Side chains at the interface of a minibinder and a plasmid stabilization protein

The target is a plasmid stabilization protein from Pseudomonadota: MFELRWTNEAERDLESILAYYLDQGGSRVAEAVCARIMAHVGSLALFPERCRPGRVPGTKEYVIHRLPYIAVVEIGEESVSILNLIHSARRYPPG

The starting design is a minibinder of 63 residues: MKFYSKREFYFFMLYVFFKVLERKGISKKDAIEILENFVEELAEEDDFSPEFEKELKEFIKKL

Backbone model:
Amino acid sequence: MFELRWTNEAERDLESILAYYLDQGGSRVAEAVCARIMAHVGSLALFPERCRPGRVPGTKEYVIHRLPYIAVVEIGEESVSILNLIHSARRYPPG
Amino acid sequence: MKFYSKREFYFFMLYVFFKVLERKGISKKDAIEILENFVEELAEEDDFSPEFEKELKEFIKKL
């Protein structure tokens, strides 16, 4: 079983996503979004092979089902590091 | 940088969500209700034991 690691940047991404859905859809929407992100990202501790090669060498990507977000990760020997949560419509890396 | 077991990850996520609610000016009473609903949603999305769901809800009461 892999340990999960959150970067400060990924934590800020998560906070921004939750704040956005609270503003746009209220608490019920934010609850559902948070639960889906958490369940799918949490599963990577058991099933890191579900990630696909990322656009940035050395990274993997995991599309979060039914949400427009992608978890950008780095898979180490004993850990999965969540580097960013990005909107699937945005180019990555930016610019 | 912190490493989390899967169990610790769930508590971390409750903390993050609470912090966002607090920043939005939502009352503590309302935030607790929202977090309890979130735990129920999470239990449906994940294969949660009833014992763990209860543990998370007990943690929320202590916030």

The site on the target has a helical face, where nonpolar residues such as L14, L18 and M38 lie among the acidic E11, E15, D23 and E31, and a neighboring strand that includes E3 through W6. The binder lays two helices on the face and a short strand beside the target's strand.

Every structure here, and every gain, loss or lack of change in binding, is a computed estimate rather than a measurement. Each variant is compared with the parent sequence, meaning the best design up to that point, and mutations always refer to the binder.

Should we expect M13R, in the binder's first helix, to leave binding intact, or change it?

Result: The prediction is a change for the worse. Methionine rests against target L14 and M38, whereas the arginine variant cannot be placed on the target with confidence. A charge is probably costly between these nonpolar side chains, and methionine stays.

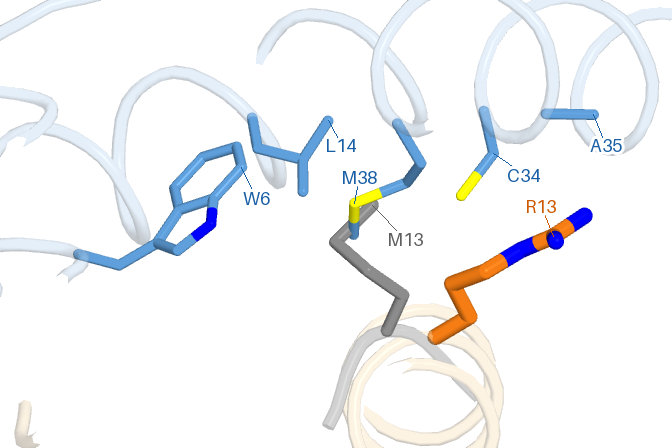
M13R, with the old side chain in gray, the new one in orange, and target W6, L14, C34, A35 and M38 in blue. Each close-up shows one of several predicted models, with close polar atoms joined by dashes; some don't hold up in repeat predictions, and the text doesn't count them.

Does the F17K variant, altered one turn along the same helix, lose affinity for the target?

Result: Yes, predicted affinity is lost. The phenylalanine ring lies against target L18, A30, E31 and C34, and with lysine no reliable bound arrangement emerges. Although target E31 offers an opposite charge, a flexible, charged chain seems a poor substitute for a broad nonpolar ring.

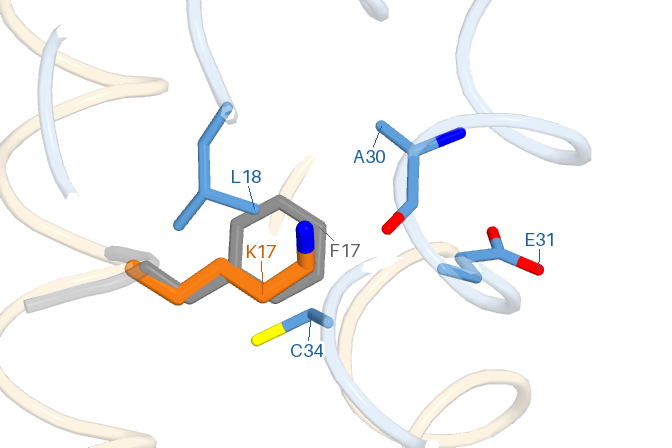
F17K, overlaid on the parent's pose, with target L18, A30, E31 and C34.

What consequence does E41D, in the second helix, have for binding?

Result: Essentially none is predicted. Glutamate only grazes target R28, E31, A32 and A35, and the shorter aspartate sits near the like charge of target E31. Exchanging acids at such a loose contact appears to matter little, so the parent sequence stands.

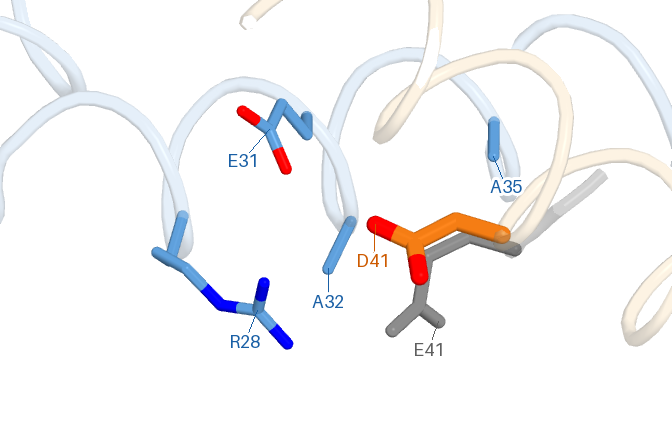
E41D beside target R28, E31, A32 and A35.

Will K29E, a charge reversal in the second helix, leave binding intact, or change it?

Result: Modelled binding is left intact. Neither side chain keeps a steady hold on the target. Elsewhere, binder E45 loses its salt bridge to target R36, binder L42 leaves target A39, and binder E41 nears target E31, with no evident net cost. The mutation is not kept.

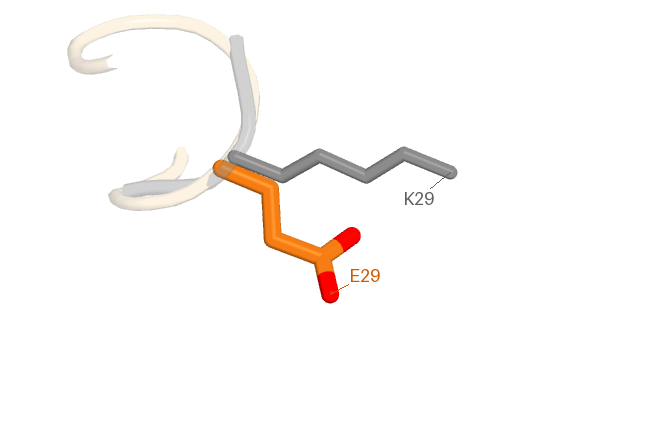
K29E, with no target residue close enough to be drawn.

Does F38D, also in the second helix, cost the binder affinity?

Result: Yes, computed affinity falls. Phenylalanine covers target E31, C34, A35 and M38, while the aspartate variant has no trustworthy position on the target. Losing the ring and bringing a negative charge toward target E31 could both contribute.

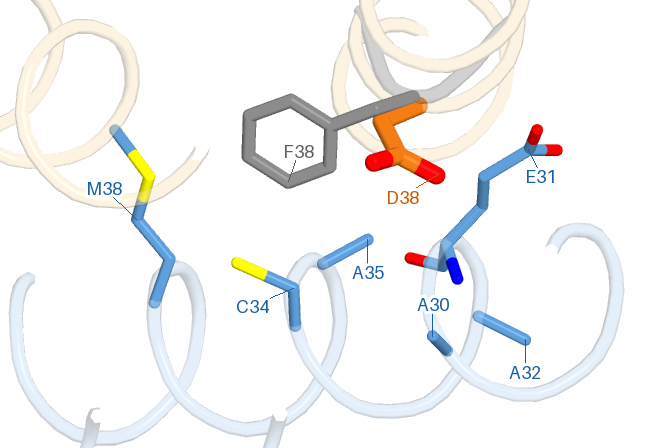
F38D, overlaid on the parent's pose, with target residues including E31, C34, A35 and M38.

What does D46F, farther along the second helix, do to binding?

Result: Predicted binding becomes much stronger. Aspartate hardly reaches target A39, but phenylalanine packs against both M38 and A39. The first helix shifts its contacts too, with binder F12, M13 and V16 picking up target L14, I37 and E15 respectively, while binder I34, L42 and E45 give up some packing. The likely benefit is that a ring covers nonpolar surface that an acid cannot use. D46F enters the parent sequence.

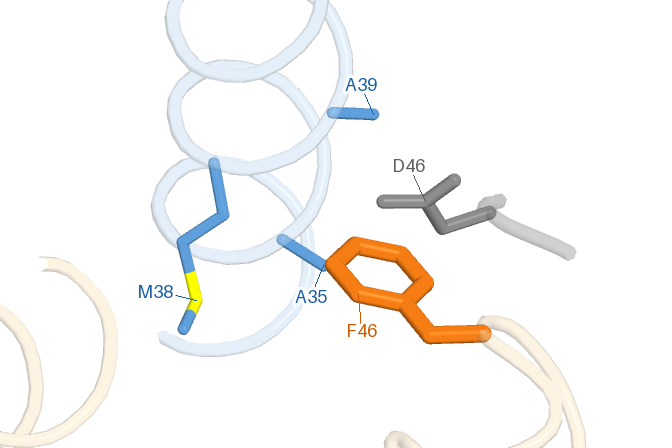
D46F beside target A35, M38 and A39.

Should we expect Y4L, in the binder's strand, to alter binding?

Result: No, it stays about the same in the prediction. In this parent, tyrosine just brushes target E3 and L4. The leucine makes a backbone hydrogen bond with target L4, as tyrosine does in the starting design, and such a bond needs no particular side chain. Binder Y10 and F12 lose contact with target M38 and L14 respectively. Tyrosine is retained.

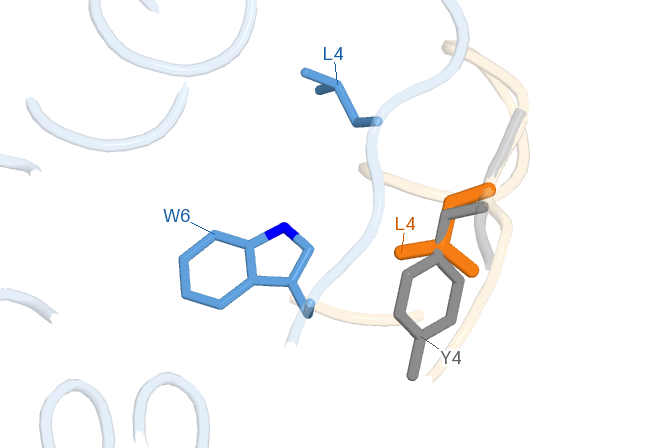
Y4L beside target L4 and W6.

Does the F3S variant, altered next door in the strand, lose affinity?

Result: No, it gains predicted affinity. Phenylalanine leans on target R5, whereas serine forms a hydrogen bond to target E3. Binder M1 also gains contact with target W6, and binder L14 with target M38. A small hydroxyl group may suit this charged stretch of strand better than a large ring does. F3S is carried forward alongside D46F.

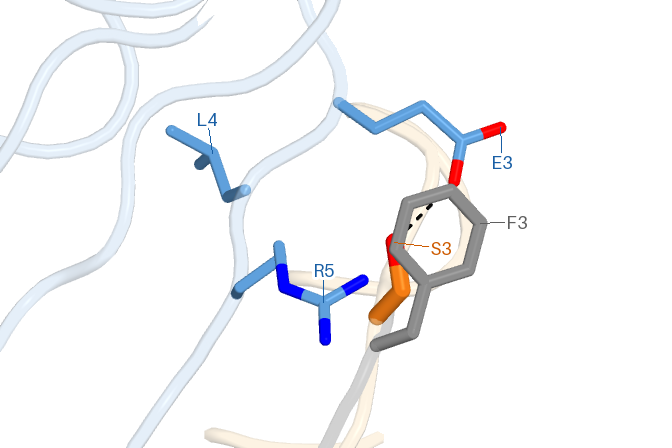
F3S beside target E3, L4 and R5.

What consequence does K6V, near the start of the first helix, have for binding?

Result: Computed binding is about unchanged. Lysine lies against target M1 and A45, while the short, branched valine only skims M1, G42 and A45. Binder L14 also loses its contact with target M38. Any benefit of removing the charge may be offset by looser packing, and valine is not adopted.

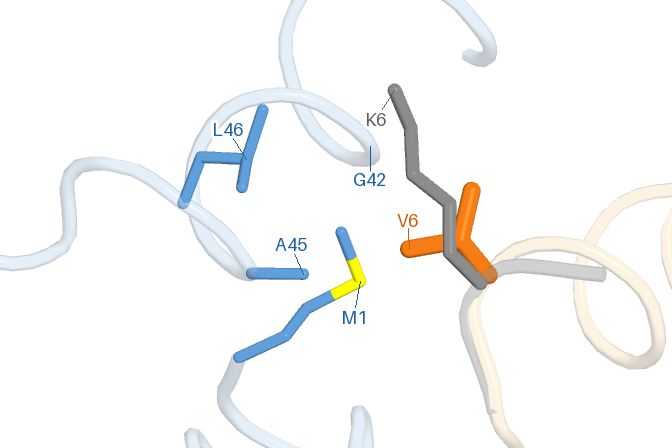
K6V beside target M1, G42, A45 and L46.

Will K6L, at the same position, leave binding as it is, or change it?

Result: It changes predicted binding for the better. Leucine keeps lysine's contacts with target M1 and A45 and adds G42, although binder L14 parts from target M38 and binder E41 loses a salt bridge to target R28. Taken with valine, this suggests that a nonpolar side chain helps here if it reaches far enough. K6L joins the parent sequence.

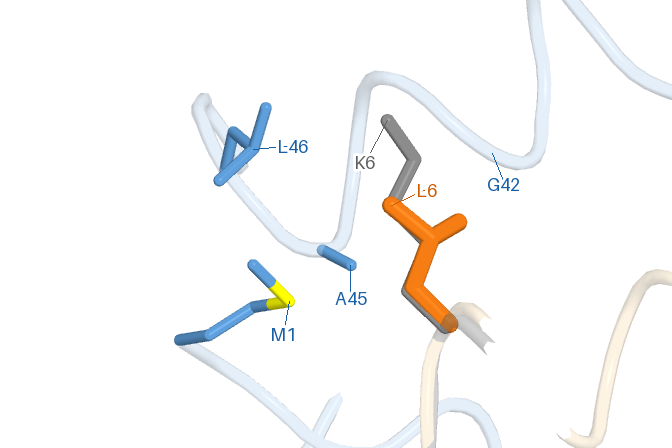
K6L beside target M1, G42, A45 and L46.

Does the M13W variant, with a larger side chain in the first helix, lose affinity?

Result: Yes, the predicted loss is large. Methionine now touches target L14, I37 and M38, and tryptophan reaches W6 and C34 as well. Contacts appear elsewhere, including a salt bridge from binder K2 to target E11, but binder L6, F12 and V16 lose target A45, L14 and E15 respectively. The bulky ring may unsettle the fit of its neighbors, so touching more residues need not mean fitting better.

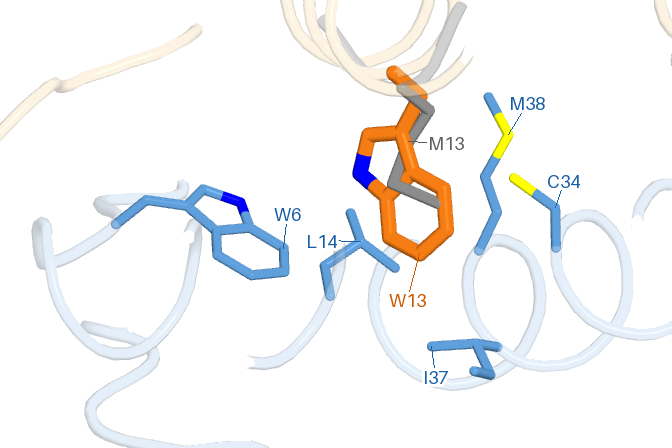
M13W among target W6, L14, C34, I37 and M38.

How does R23A, late in the first helix, affect binding?

Result: Hardly at all, by the computed estimate. Arginine forms a salt bridge with target E15, and alanine has no lasting contact. Binder K19 also pairs with that glutamate, which may make the arginine dispensable. The parent sequence is unchanged.

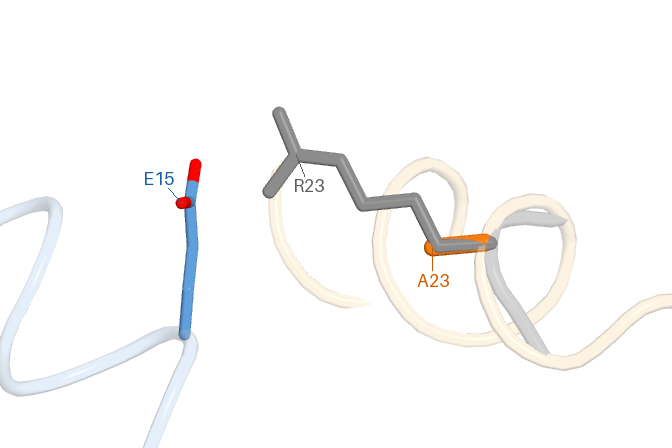
R23A beside target E15.

Should we expect Y10T, earlier in that helix, to preserve binding, or change it?

Result: Modelled binding changes greatly for the worse. Tyrosine presses against target M38, which threonine scarcely reaches, and binder F46 loses its contact with M38 too. The two rings may work together to enclose that methionine. Threonine's branching near the backbone also tends to disfavor helices, which could add to the cost.

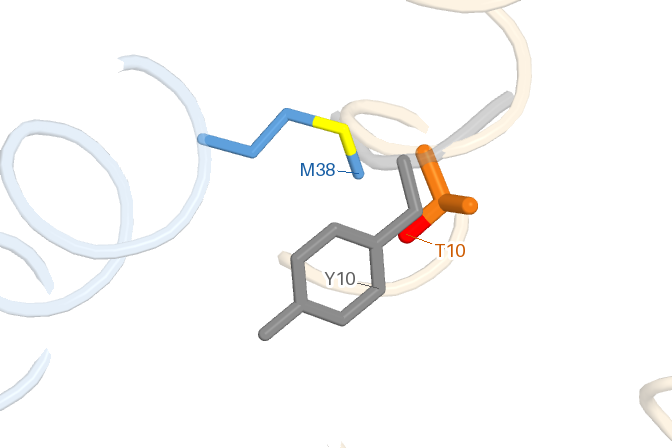
Y10T beside target M38.

Does M1N, at the binder's amino terminus, sacrifice affinity?

Result: No, predicted affinity is preserved. Methionine lies along target R5, W6 and T7. Asparagine keeps the T7 contact and hydrogen bonds to the backbone of target N8. This looks like an even trade of packing for a polar contact, and methionine remains.

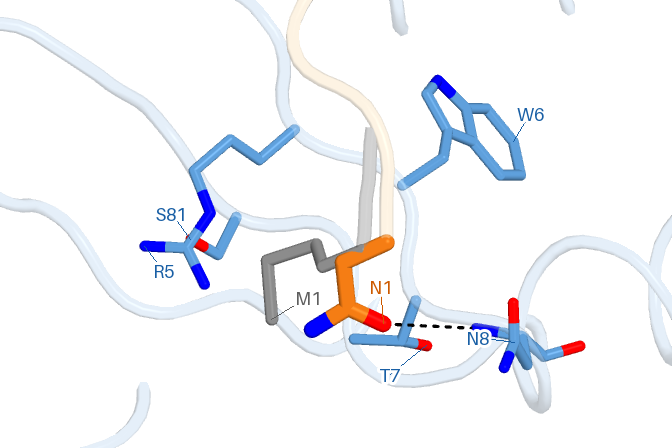
M1N beside target R5, W6, T7, N8 and S81.

What consequence does F12A, in the first helix, have for binding?

Result: Binding is predicted to become far weaker. Phenylalanine contacts target W6, E11 and L14, spanning strand and helix, whereas alanine holds none of them. Among other shifts, binder M13 trades target I37 for W6, and binder V16 and K24 lose target E15 and L22 respectively. Removing the ring probably leaves a gap that its neighbors cannot fill.

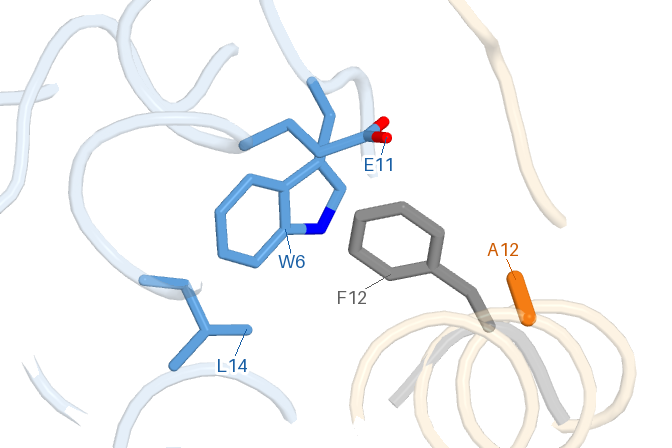
F12A beside target W6, E11 and L14.

Will I26F, in the loop between the binder's helices, leave binding intact, or change it?

Result: Computed binding remains much as it was. Isoleucine is only marginally in touch with target L22, while phenylalanine settles against it, and binder E41 regains its salt bridge to target R28. The contacts do not explain why no benefit follows. The mutation is set aside.

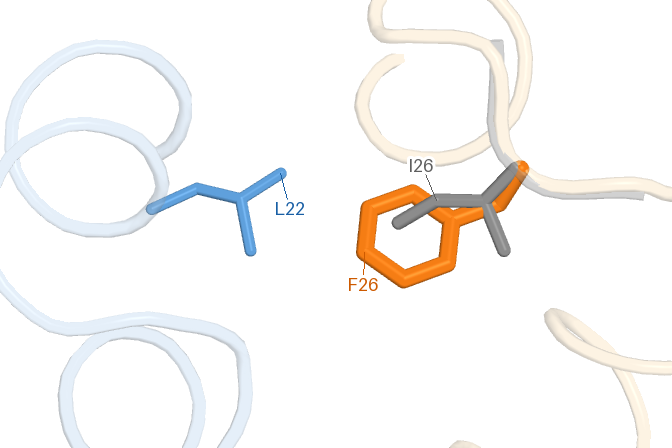
I26F beside target L22.

Does the I34M variant, altered in the second helix, lose affinity?

Result: No, its modelled affinity holds. Isoleucine meets target S27, and methionine extends to E31 as well, while binder F38 loses contact with target M38. The gain and the loss may cancel, and isoleucine stays.

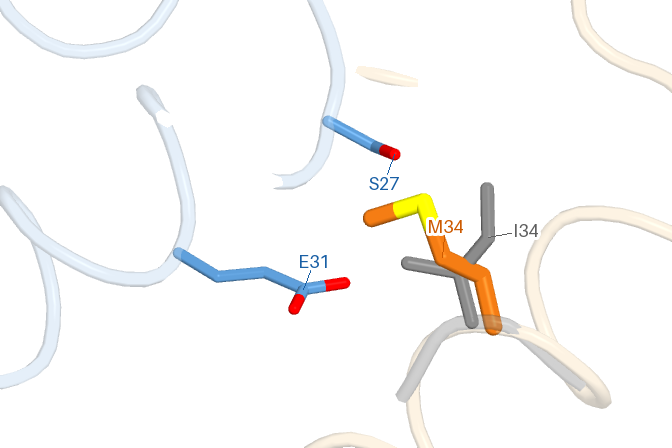
I34M beside target S27 and E31.

What does V20A, in the first helix, mean for binding?

Result: No real change is predicted. Valine sits against target E15, L18 and A19, and alanine still meets L18 and A19. Binder F17 and K19 add packing with target L22 and E15 respectively, and binder R23 hydrogen bonds to target S16, perhaps making up for the smaller side chain. The parent sequence keeps valine.

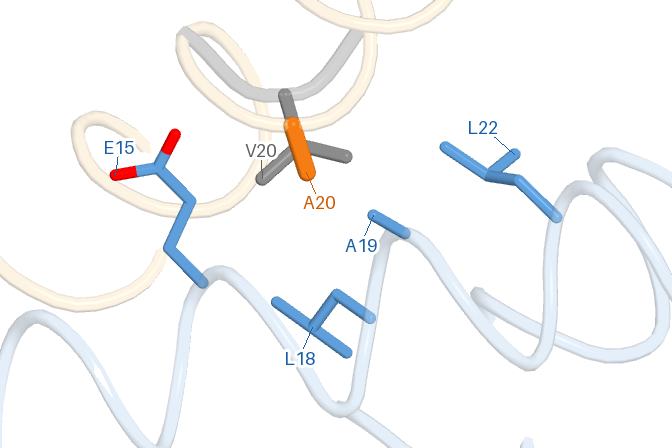
V20A beside target E15, L18, A19 and L22.

The best design of the series carries F3S, K6L and D46F, has a confidently modelled interface, and is predicted to bind far better than the start: MKSYSLREFYFFMLYVFFKVLERKGISKKDAIEILENFVEELAEEFDFSPEFEKELKEFIKKL

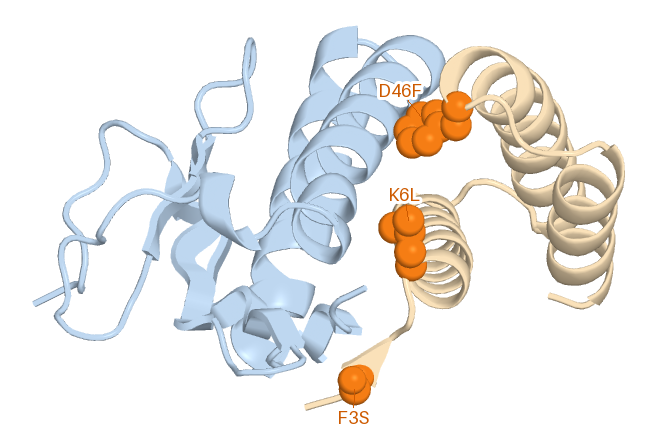
The whole final complex, with the target in pale blue, the binder in pale orange, and the side chains changed by F3S, K6L and D46F as orange spheres.

What, then, does this target want from a binder? The predictions favor well-fitted nonpolar side chains across its helical face, especially around target M38. On the binder, that means aromatic rings at positions 10, 12, 17, 38 and 46, and a flexible methionine at 13. Binder F9 also packs into this region, though no variant tests it. Toward the amino terminus, the predictions prefer leucine to lysine or valine at binder position 6, and a small, hydrogen-bonding serine to phenylalanine at position 3.

The substitutions tried at binder positions 1, 4, 20, 23, 26, 29, 34 and 41 make little predicted difference, even when a salt bridge comes or goes. What the predictions advise against is putting a charge at binder position 13, 17 or 38, replacing the ring at 10 or 12 with a small side chain, and crowding position 13 with tryptophan.